Target, a ChsH2 C-terminal OB-fold domain-containing protein from Alphaproteobacteria: MTETVTPVRNRLNEAFWEGAERGQLVLPHCHDSGRAFWPPSPISPFTGGAVDWRQCDPAGRVESLIVYRRAFQQSFAHLIPYGIALVALDAGLRLMVHVENPDDAGAPCVGAAVTVGFRAILPDSMPLPVISNPI

Starting minibinder, 63 residues: GKGDINEFLENPPPWLNKPPEFSPENYLLLFSSDGEKYYFKVVDNKLVEISEKEFREIERRAQ

Backbone model:
């Protein structure tokens, strides 16, 4: 069974996806403390107060990485390996992002400095948060 | 530690409403954390930690 990569877009996360369409990392922040957080909430998980959606610095570091692999004969492969990385953003939030081709030379590894960007992994789909090697 | 993999099992990424699930086609997983690597296979939809040697052996046979 192929994993479906379809963004779940709703009232709580709309600002994130609007940002993704512009290539911008837009995250909810606690108004009172200035701390970014995930998942979205109508109130701050830190204070119970207001939430401001604003652009966040996309620079961060890979803290951990899971790579999904298959032990198949090559003739049965229908998906290349992919990963999910936990990125510790410089702004202090840890965010899970997609990793394309994690076995390729130059693919991000744990400890790597990365920038969160956005790419349509499937045609005609919303851009997903992804990481690439540092610029 | 290897227990950090639970963060991926329990928390959804931005594009999902629920944590990623294993599929029958994901027999091997490599988890990297804290400068260490942990090797898993999937048995009955559950993760089973295996040695690097067994992981490489399974990879070799699949080629």

The site combines a largely hydrophobic surface, including target Ile66, Ile84, Leu86, Met96 and Pro129, with an exposed strand edge. The binder covers the surface with Phe8 from its first helix and with Pro13, Pro14 and Trp15 from the following loop. Its first strand makes backbone hydrogen bonds to target Leu65, Val67 and Arg69, while its Glu7 and Glu59 form salt bridges with target Arg94 and Arg69, respectively.

All structures and binding outcomes here are computed predictions, untested by experiment. Each design adds binder mutations to the current lead, initially the starting sequence, and is compared with it.

Design 1 combines p.Trp15Ile and p.Glu25Tyr, and predicted affinity decreases. In the lead, binder Trp15 lies against target Trp17, Met96, His98 and Pro129, and binder Glu25 touches target Arg70. The mutant has no reliable pose. Isoleucine plausibly cannot cover what the broad indole ring does, but either loop mutation could be responsible.

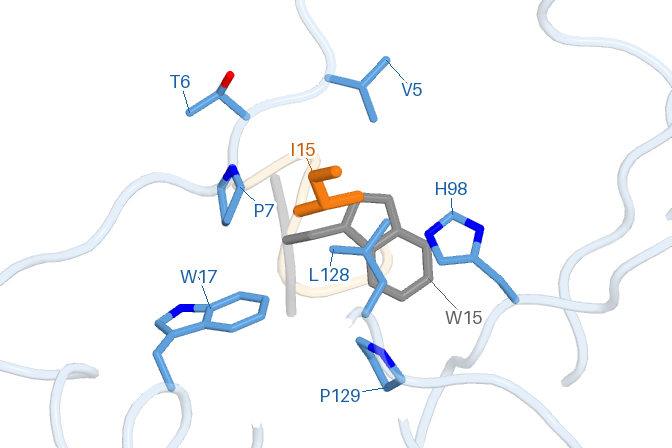
The p.Trp15Ile site, with the old side chain in gray, the new one in orange, and target residues including Trp17, His98 and Pro129 in blue. These views use one predicted model apiece and draw its polar contacts as dashes; the text follows the consensus of the predictions, so the two can differ.

Design 2 carries p.Trp15Tyr and p.Ser33Ala, leaving predicted affinity about the same. Tyrosine gives up target Trp17 and Met96 but keeps the other packing partners and hydrogen bonds to the backbone of target His98, which may compensate. Binder loop position 33 only grazes the target with either side chain. Neither mutation is kept.

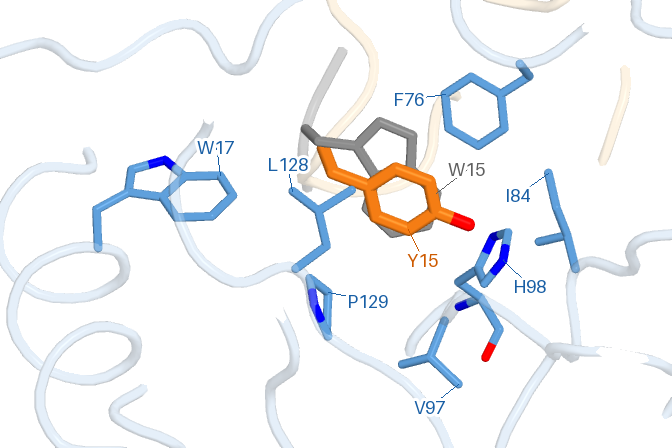
The p.Trp15Tyr site among target Trp17, Val97, His98 and Pro129.

With p.Pro13Trp, p.Leu28Glu and p.Leu30Met, design 3 shows a decrease in predicted affinity. Binder Pro13 normally rests on target Met96, and the two leucines pair with the backbone of target Arg69 and Val67. No dependable pose emerges, so a disturbed loop and a weakened strand both remain possible.

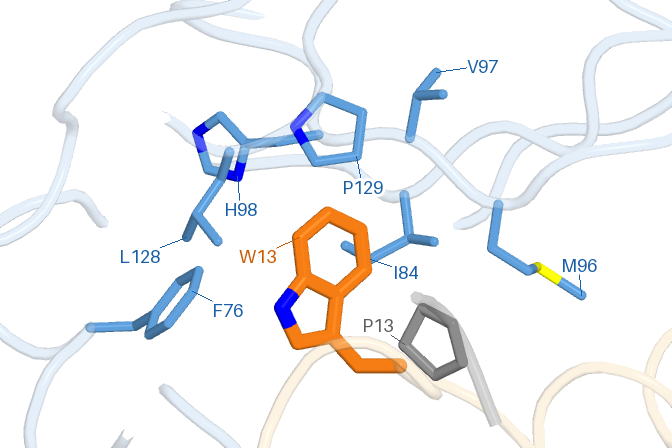
The p.Pro13Trp site near target Ile84, Met96 and His98.

Design 4 introduces p.Glu7Lys, p.Asn17Ile and p.Leu29Val, and predicted affinity holds steady. The lysine trades a salt bridge with target Arg94 for one with target Glu63, which may cushion the charge reversal. Binder residues 17 and 29 let go of target Val8 and Tyr68, respectively, at no evident net cost. The lead is unchanged.

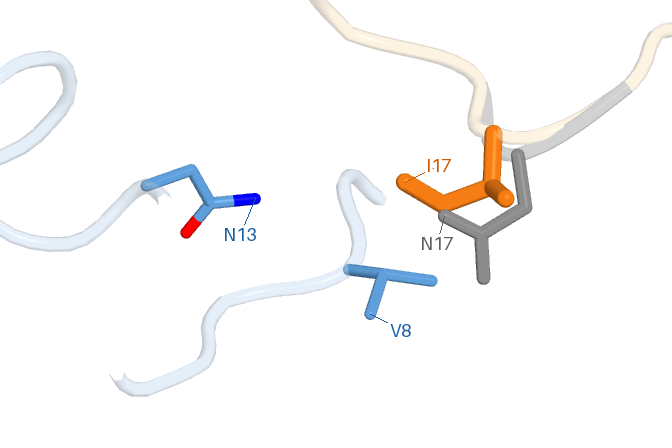
The p.Asn17Ile site beside target Val8 and Asn13.

In design 5, p.Asn6Asp alone decreases predicted affinity. Asn6, in the binder's first helix, has no stable target partner, and the mutant cannot be placed with confidence. The contacts do not explain this loss.

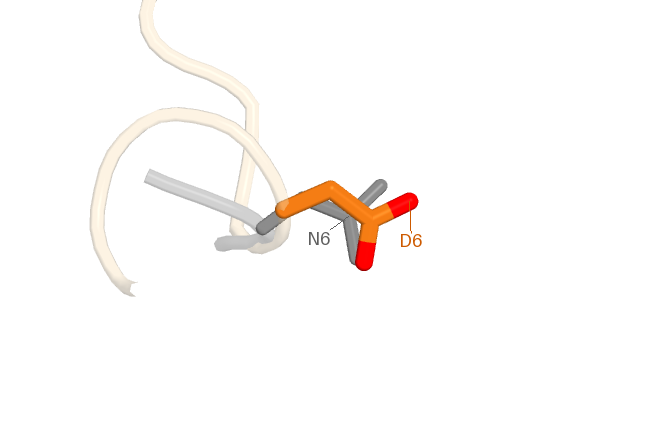
The p.Asn6Asp site, with no target residue close enough to draw.

Design 6 makes the single mutation p.Pro20Ile, and predicted affinity increases. The loop proline only brushes target Tyr68 and Ile84, whereas isoleucine packs against Ile84. Binder Trp15 also gains target Pro7, and binder Leu29 gains target Ile66. Longer hydrophobic reach, perhaps helped by a freer backbone, is a likely reason. This becomes the current lead.

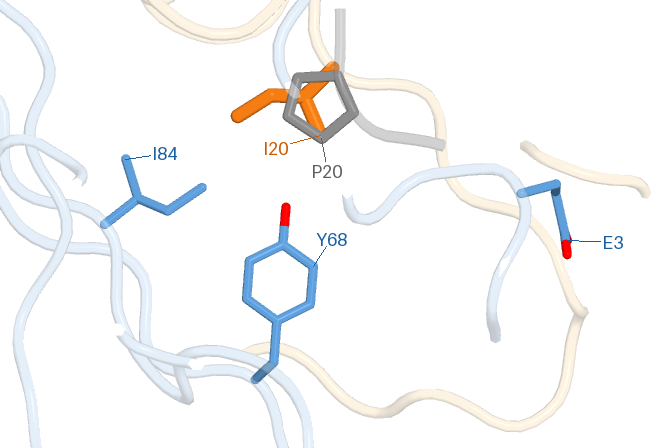
The p.Pro20Ile site with target Glu3, Tyr68 and Ile84.

Design 7 adds p.Phe22Ile, p.Leu29Phe and p.Asp34Arg, and predicted affinity decreases. Binder loop residue 22 loses its packing against target Tyr68. Binder Phe29 keeps the leucine's partners, and Arg34 stays at the fringe. The lost aromatic contact is a reasonable suspect, though it is not tested alone.

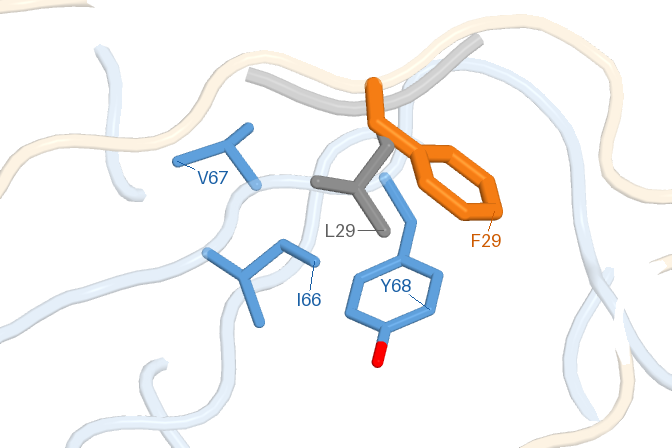
The p.Leu29Phe site along target Ile66, Val67 and Tyr68.

For design 8, with p.Phe31Tyr and p.Ser32Leu in the first strand, predicted affinity decreases sharply. Locally little is lost: the tyrosine still meets target Ser64 and Ile66, and the leucine keeps the backbone bond to target Leu65 while adding packing. Farther away, binder Pro14 loses target Met96 and binder Ala62 loses target Ala71, suggesting that the extra bulk shifts the binder.

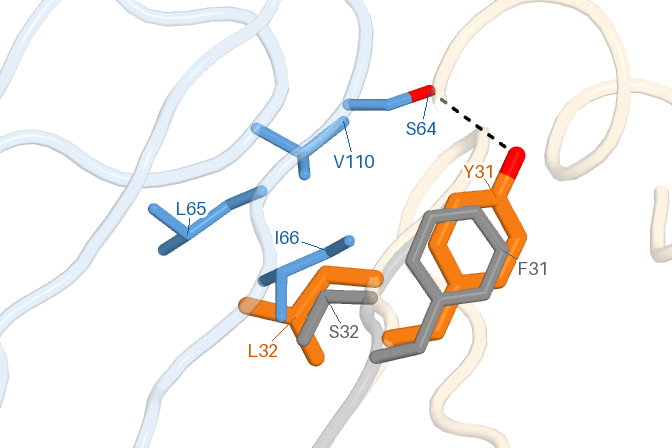
The p.Phe31Tyr and p.Ser32Leu sites by target Ser64, Leu65, Ile66 and Val110.

Design 9 tests p.Trp15Tyr alone, and the decrease in predicted affinity is large. Tyrosine again bonds to the target His98 backbone, but loses tryptophan's packing with target Pro7, Ile84 and Met96 and its backbone bond to target Val8. Binder Pro14 and Phe22 also lose contacts. The same mutation is tolerated in design 2, alongside binder Pro20 and Ala33, so its cost appears to depend on the surrounding sequence.

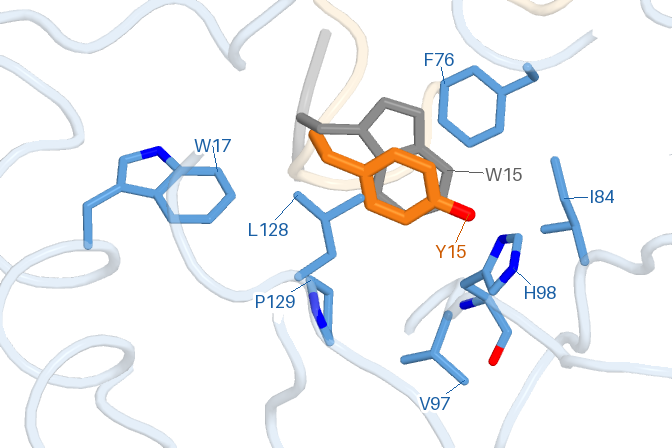
The p.Trp15Tyr site with target Trp17, Phe76, Ile84 and His98.

Design 10 pairs p.Glu7Lys with p.Trp15Tyr, and predicted affinity decreases steeply. The pair removes the acid that bridges to target Arg94 and the indole that lies against target Met96, and no trustworthy pose results. Since the tyrosine alone is costly in this lead, the lysine's share is unknown.

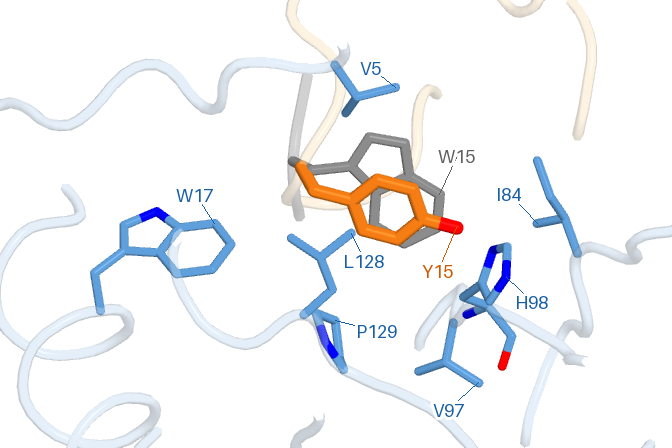
The p.Trp15Tyr site near target Val5, Trp17, His98 and Pro129.

Design 11 brings together p.Pro14Ile, p.Trp15Val and p.Ser32Leu, with a large decrease in predicted affinity. Of tryptophan's partners, valine keeps only target His98 and Pro129, and binder Ile20 leaves target Ile84. Binder Ile14 gains a backbone bond to target Met96 and binder Leu32 adds packing with target Leu65, apparently too little to compensate. No single mutation can be blamed.

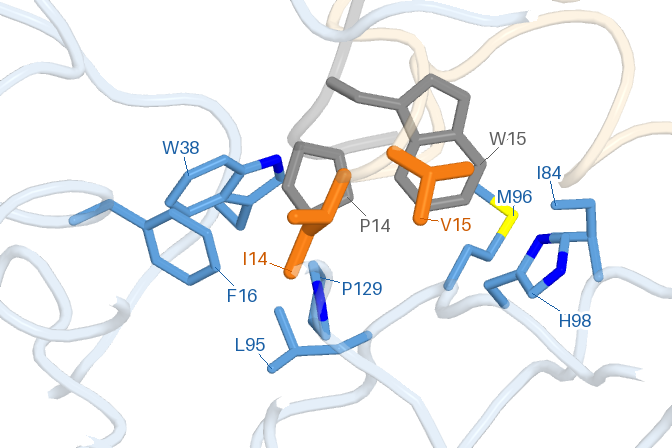
The p.Trp15Val and p.Pro14Ile sites among target Phe16, Trp38, Met96, His98 and Pro129.

In design 12, p.Phe8Ser and p.Phe22Met greatly decrease predicted affinity. Binder Phe8 normally spans target Ser64, Ile66, Ile84, Ala85, Leu86 and Met96, while binder Phe22 meets target Tyr68. The mutant's placement is uncertain, but a small polar serine would probably leave much of that hydrophobic patch uncovered. The methionine may add to the loss.

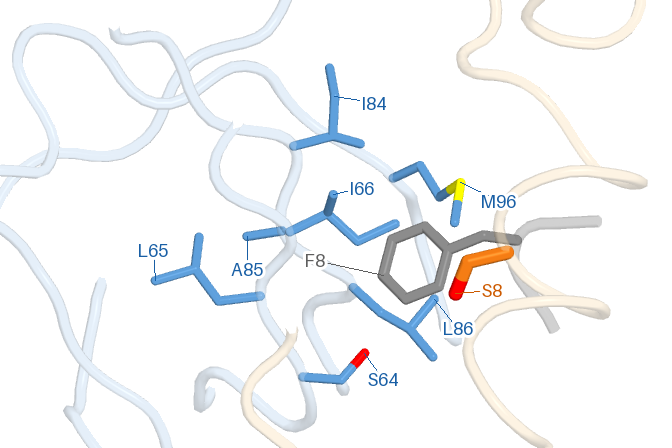
The p.Phe8Ser site facing target Ile66, Ile84, Leu86 and Met96.

Design 13 carries p.Ser32Thr and p.Glu59Gln, and predicted affinity decreases sharply. The threonine loses the backbone bond to target Leu65, and the neutral glutamine in the second helix loses the salt bridge to target Arg69. Binder Pro14, Ile20 and Phe22 also shed contacts, so the disturbance seems widespread, whichever mutation starts it.

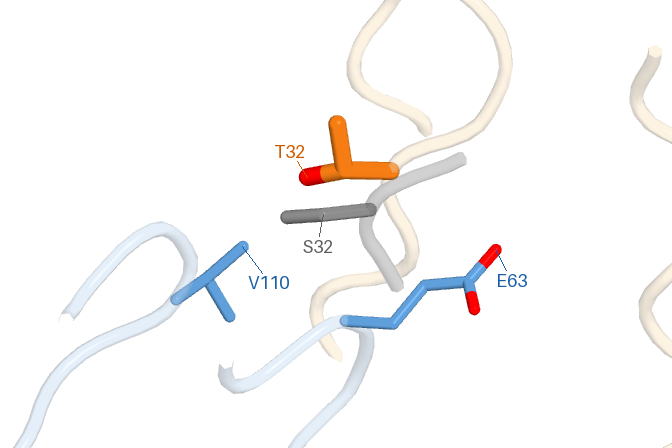
The p.Ser32Thr site near target Glu63 and Val110, with the old binder laid onto the new pose.

With p.Asn26Asp and p.Ser32Ala in design 14, predicted affinity increases. The two positions give up their backbone bonds to target Ala71 and Leu65, respectively, and binder Tyr27 replaces Leu28 in pairing with target Arg69, suggesting that the strand slides. The new loop aspartate only skims that arginine, although its charge may suit the basic neighborhood. The contacts do not clearly account for the gain. Both mutations pass into the current lead.

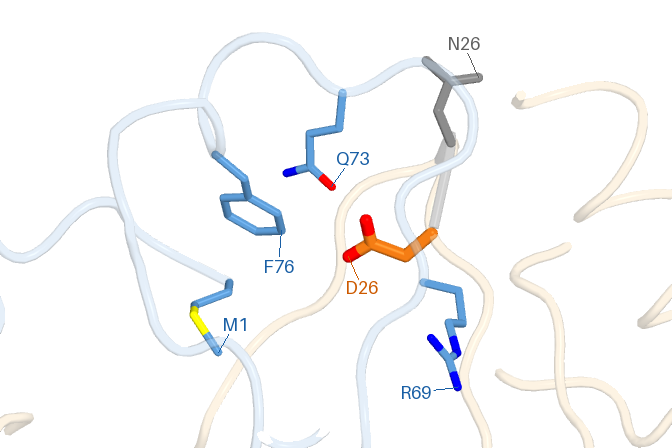
The p.Asn26Asp site near target Arg69, Gln73 and Phe76, with the old binder laid onto the new pose.

Design 15 shortens a loop acid with p.Glu25Asp, and predicted affinity decreases. Where glutamate only grazes target Ala71, aspartate forms a salt bridge with target Arg70. However, binder Trp15 loses target Met96, and target Arg69 loses its backbone bond to binder Tyr27 and its packing with binder Phe55. Those losses seem to outweigh the new charge pair.

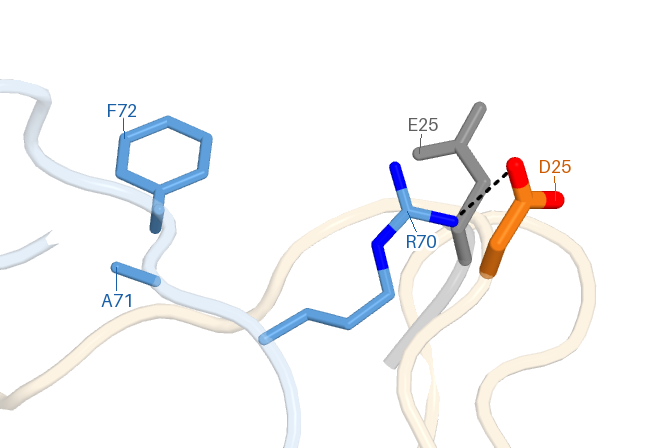
The p.Glu25Asp site beside target Arg70, Ala71 and Phe72.

Design 16 makes the isomeric swap p.Ile20Leu, which decreases predicted affinity. Leucine keeps target Ile84 but loses target Met1 and Tyr68, and the same distant contacts disappear as in design 15. Shape therefore seems to matter here beyond hydrophobicity.

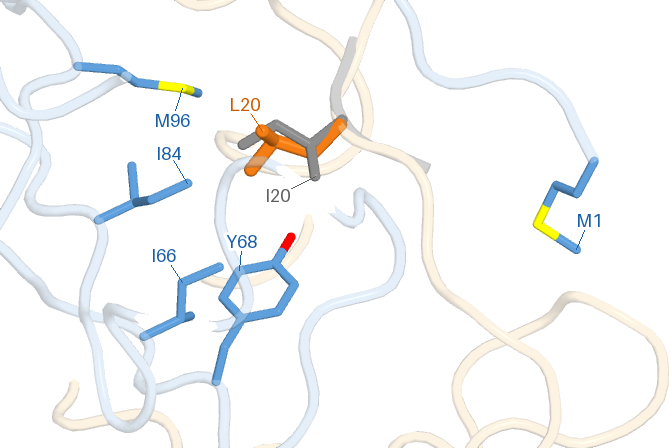
The p.Ile20Leu site with target Met1, Tyr68 and Ile84.

Design 17 combines p.Lys2Arg, p.Glu7Asp and p.Leu30Phe, and predicted affinity increases. On the binder's strand, Phe30 covers target Ser64, Leu65 and Ile66, where leucine reaches only Ile66. Binder Asp7 keeps the bridge to target Arg94, though it leaves target Leu86 and sits near the like charge of target Glu63. Binder Asn11 gains target Leu86 and Met96, binder Ile20 leaves target Tyr68 and Ile84, and binder residue 2 still has no steady partner. Broader packing may explain the gain, but no mutation is isolated. All three are kept.

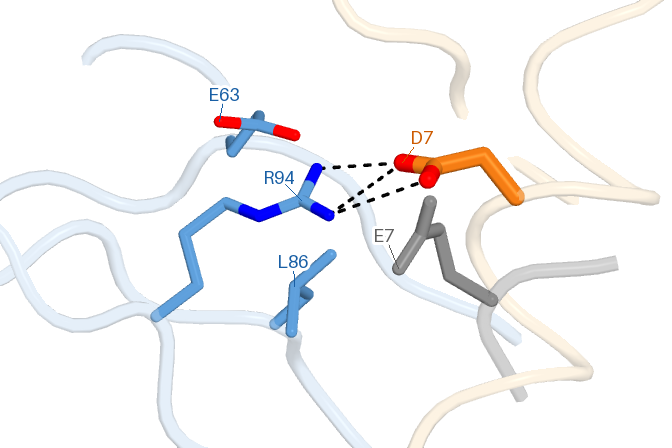
The p.Glu7Asp site with target Glu63, Leu86 and Arg94.

Design 17 is the best overall, with predicted affinity far above the start and a confidently modelled interface. It carries p.Lys2Arg, p.Glu7Asp, p.Pro20Ile, p.Asn26Asp, p.Leu30Phe and p.Ser32Ala.

Final sequence: GRGDINDFLENPPPWLNKPIEFSPEDYLLFFASDGEKYYFKVVDNKLVEISEKEFREIERRAQ

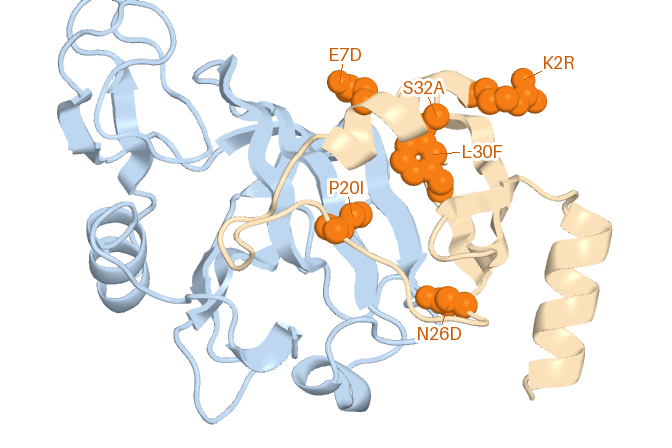
The final complex, with the target in pale blue, the binder in pale orange, and side chains that differ from the start as orange spheres.

The predictions favor a binder that covers the hydrophobic surface with rings: Phe8 over target Ile66, Ile84, Leu86 and Met96, Pro14 against target Phe16 and Trp38, and Trp15 against target Trp17, His98 and Pro129. At binder position 20, which ends up against target Phe72 and Met96, they prefer isoleucine to proline or leucine.

Along the strand edge, they favor backbone pairing from binder Leu29 and Phe31 to target Val67 and Leu65, one binder residue out of step with the start, accompanied by an aromatic at 30 and a small alanine at 32. Acids at binder positions 7 and 26 suit target Arg94 and the Arg69–Arg70 pair, respectively.

Shrinking the binder's aromatics at 8, 15 or 22, enlarging residue 32, and placing aspartate at 6 or 25 are best avoided, although the evidence at 8, 22 and 32 comes only from combined mutations. A new local contact can come with lower predicted affinity when packing elsewhere is lost.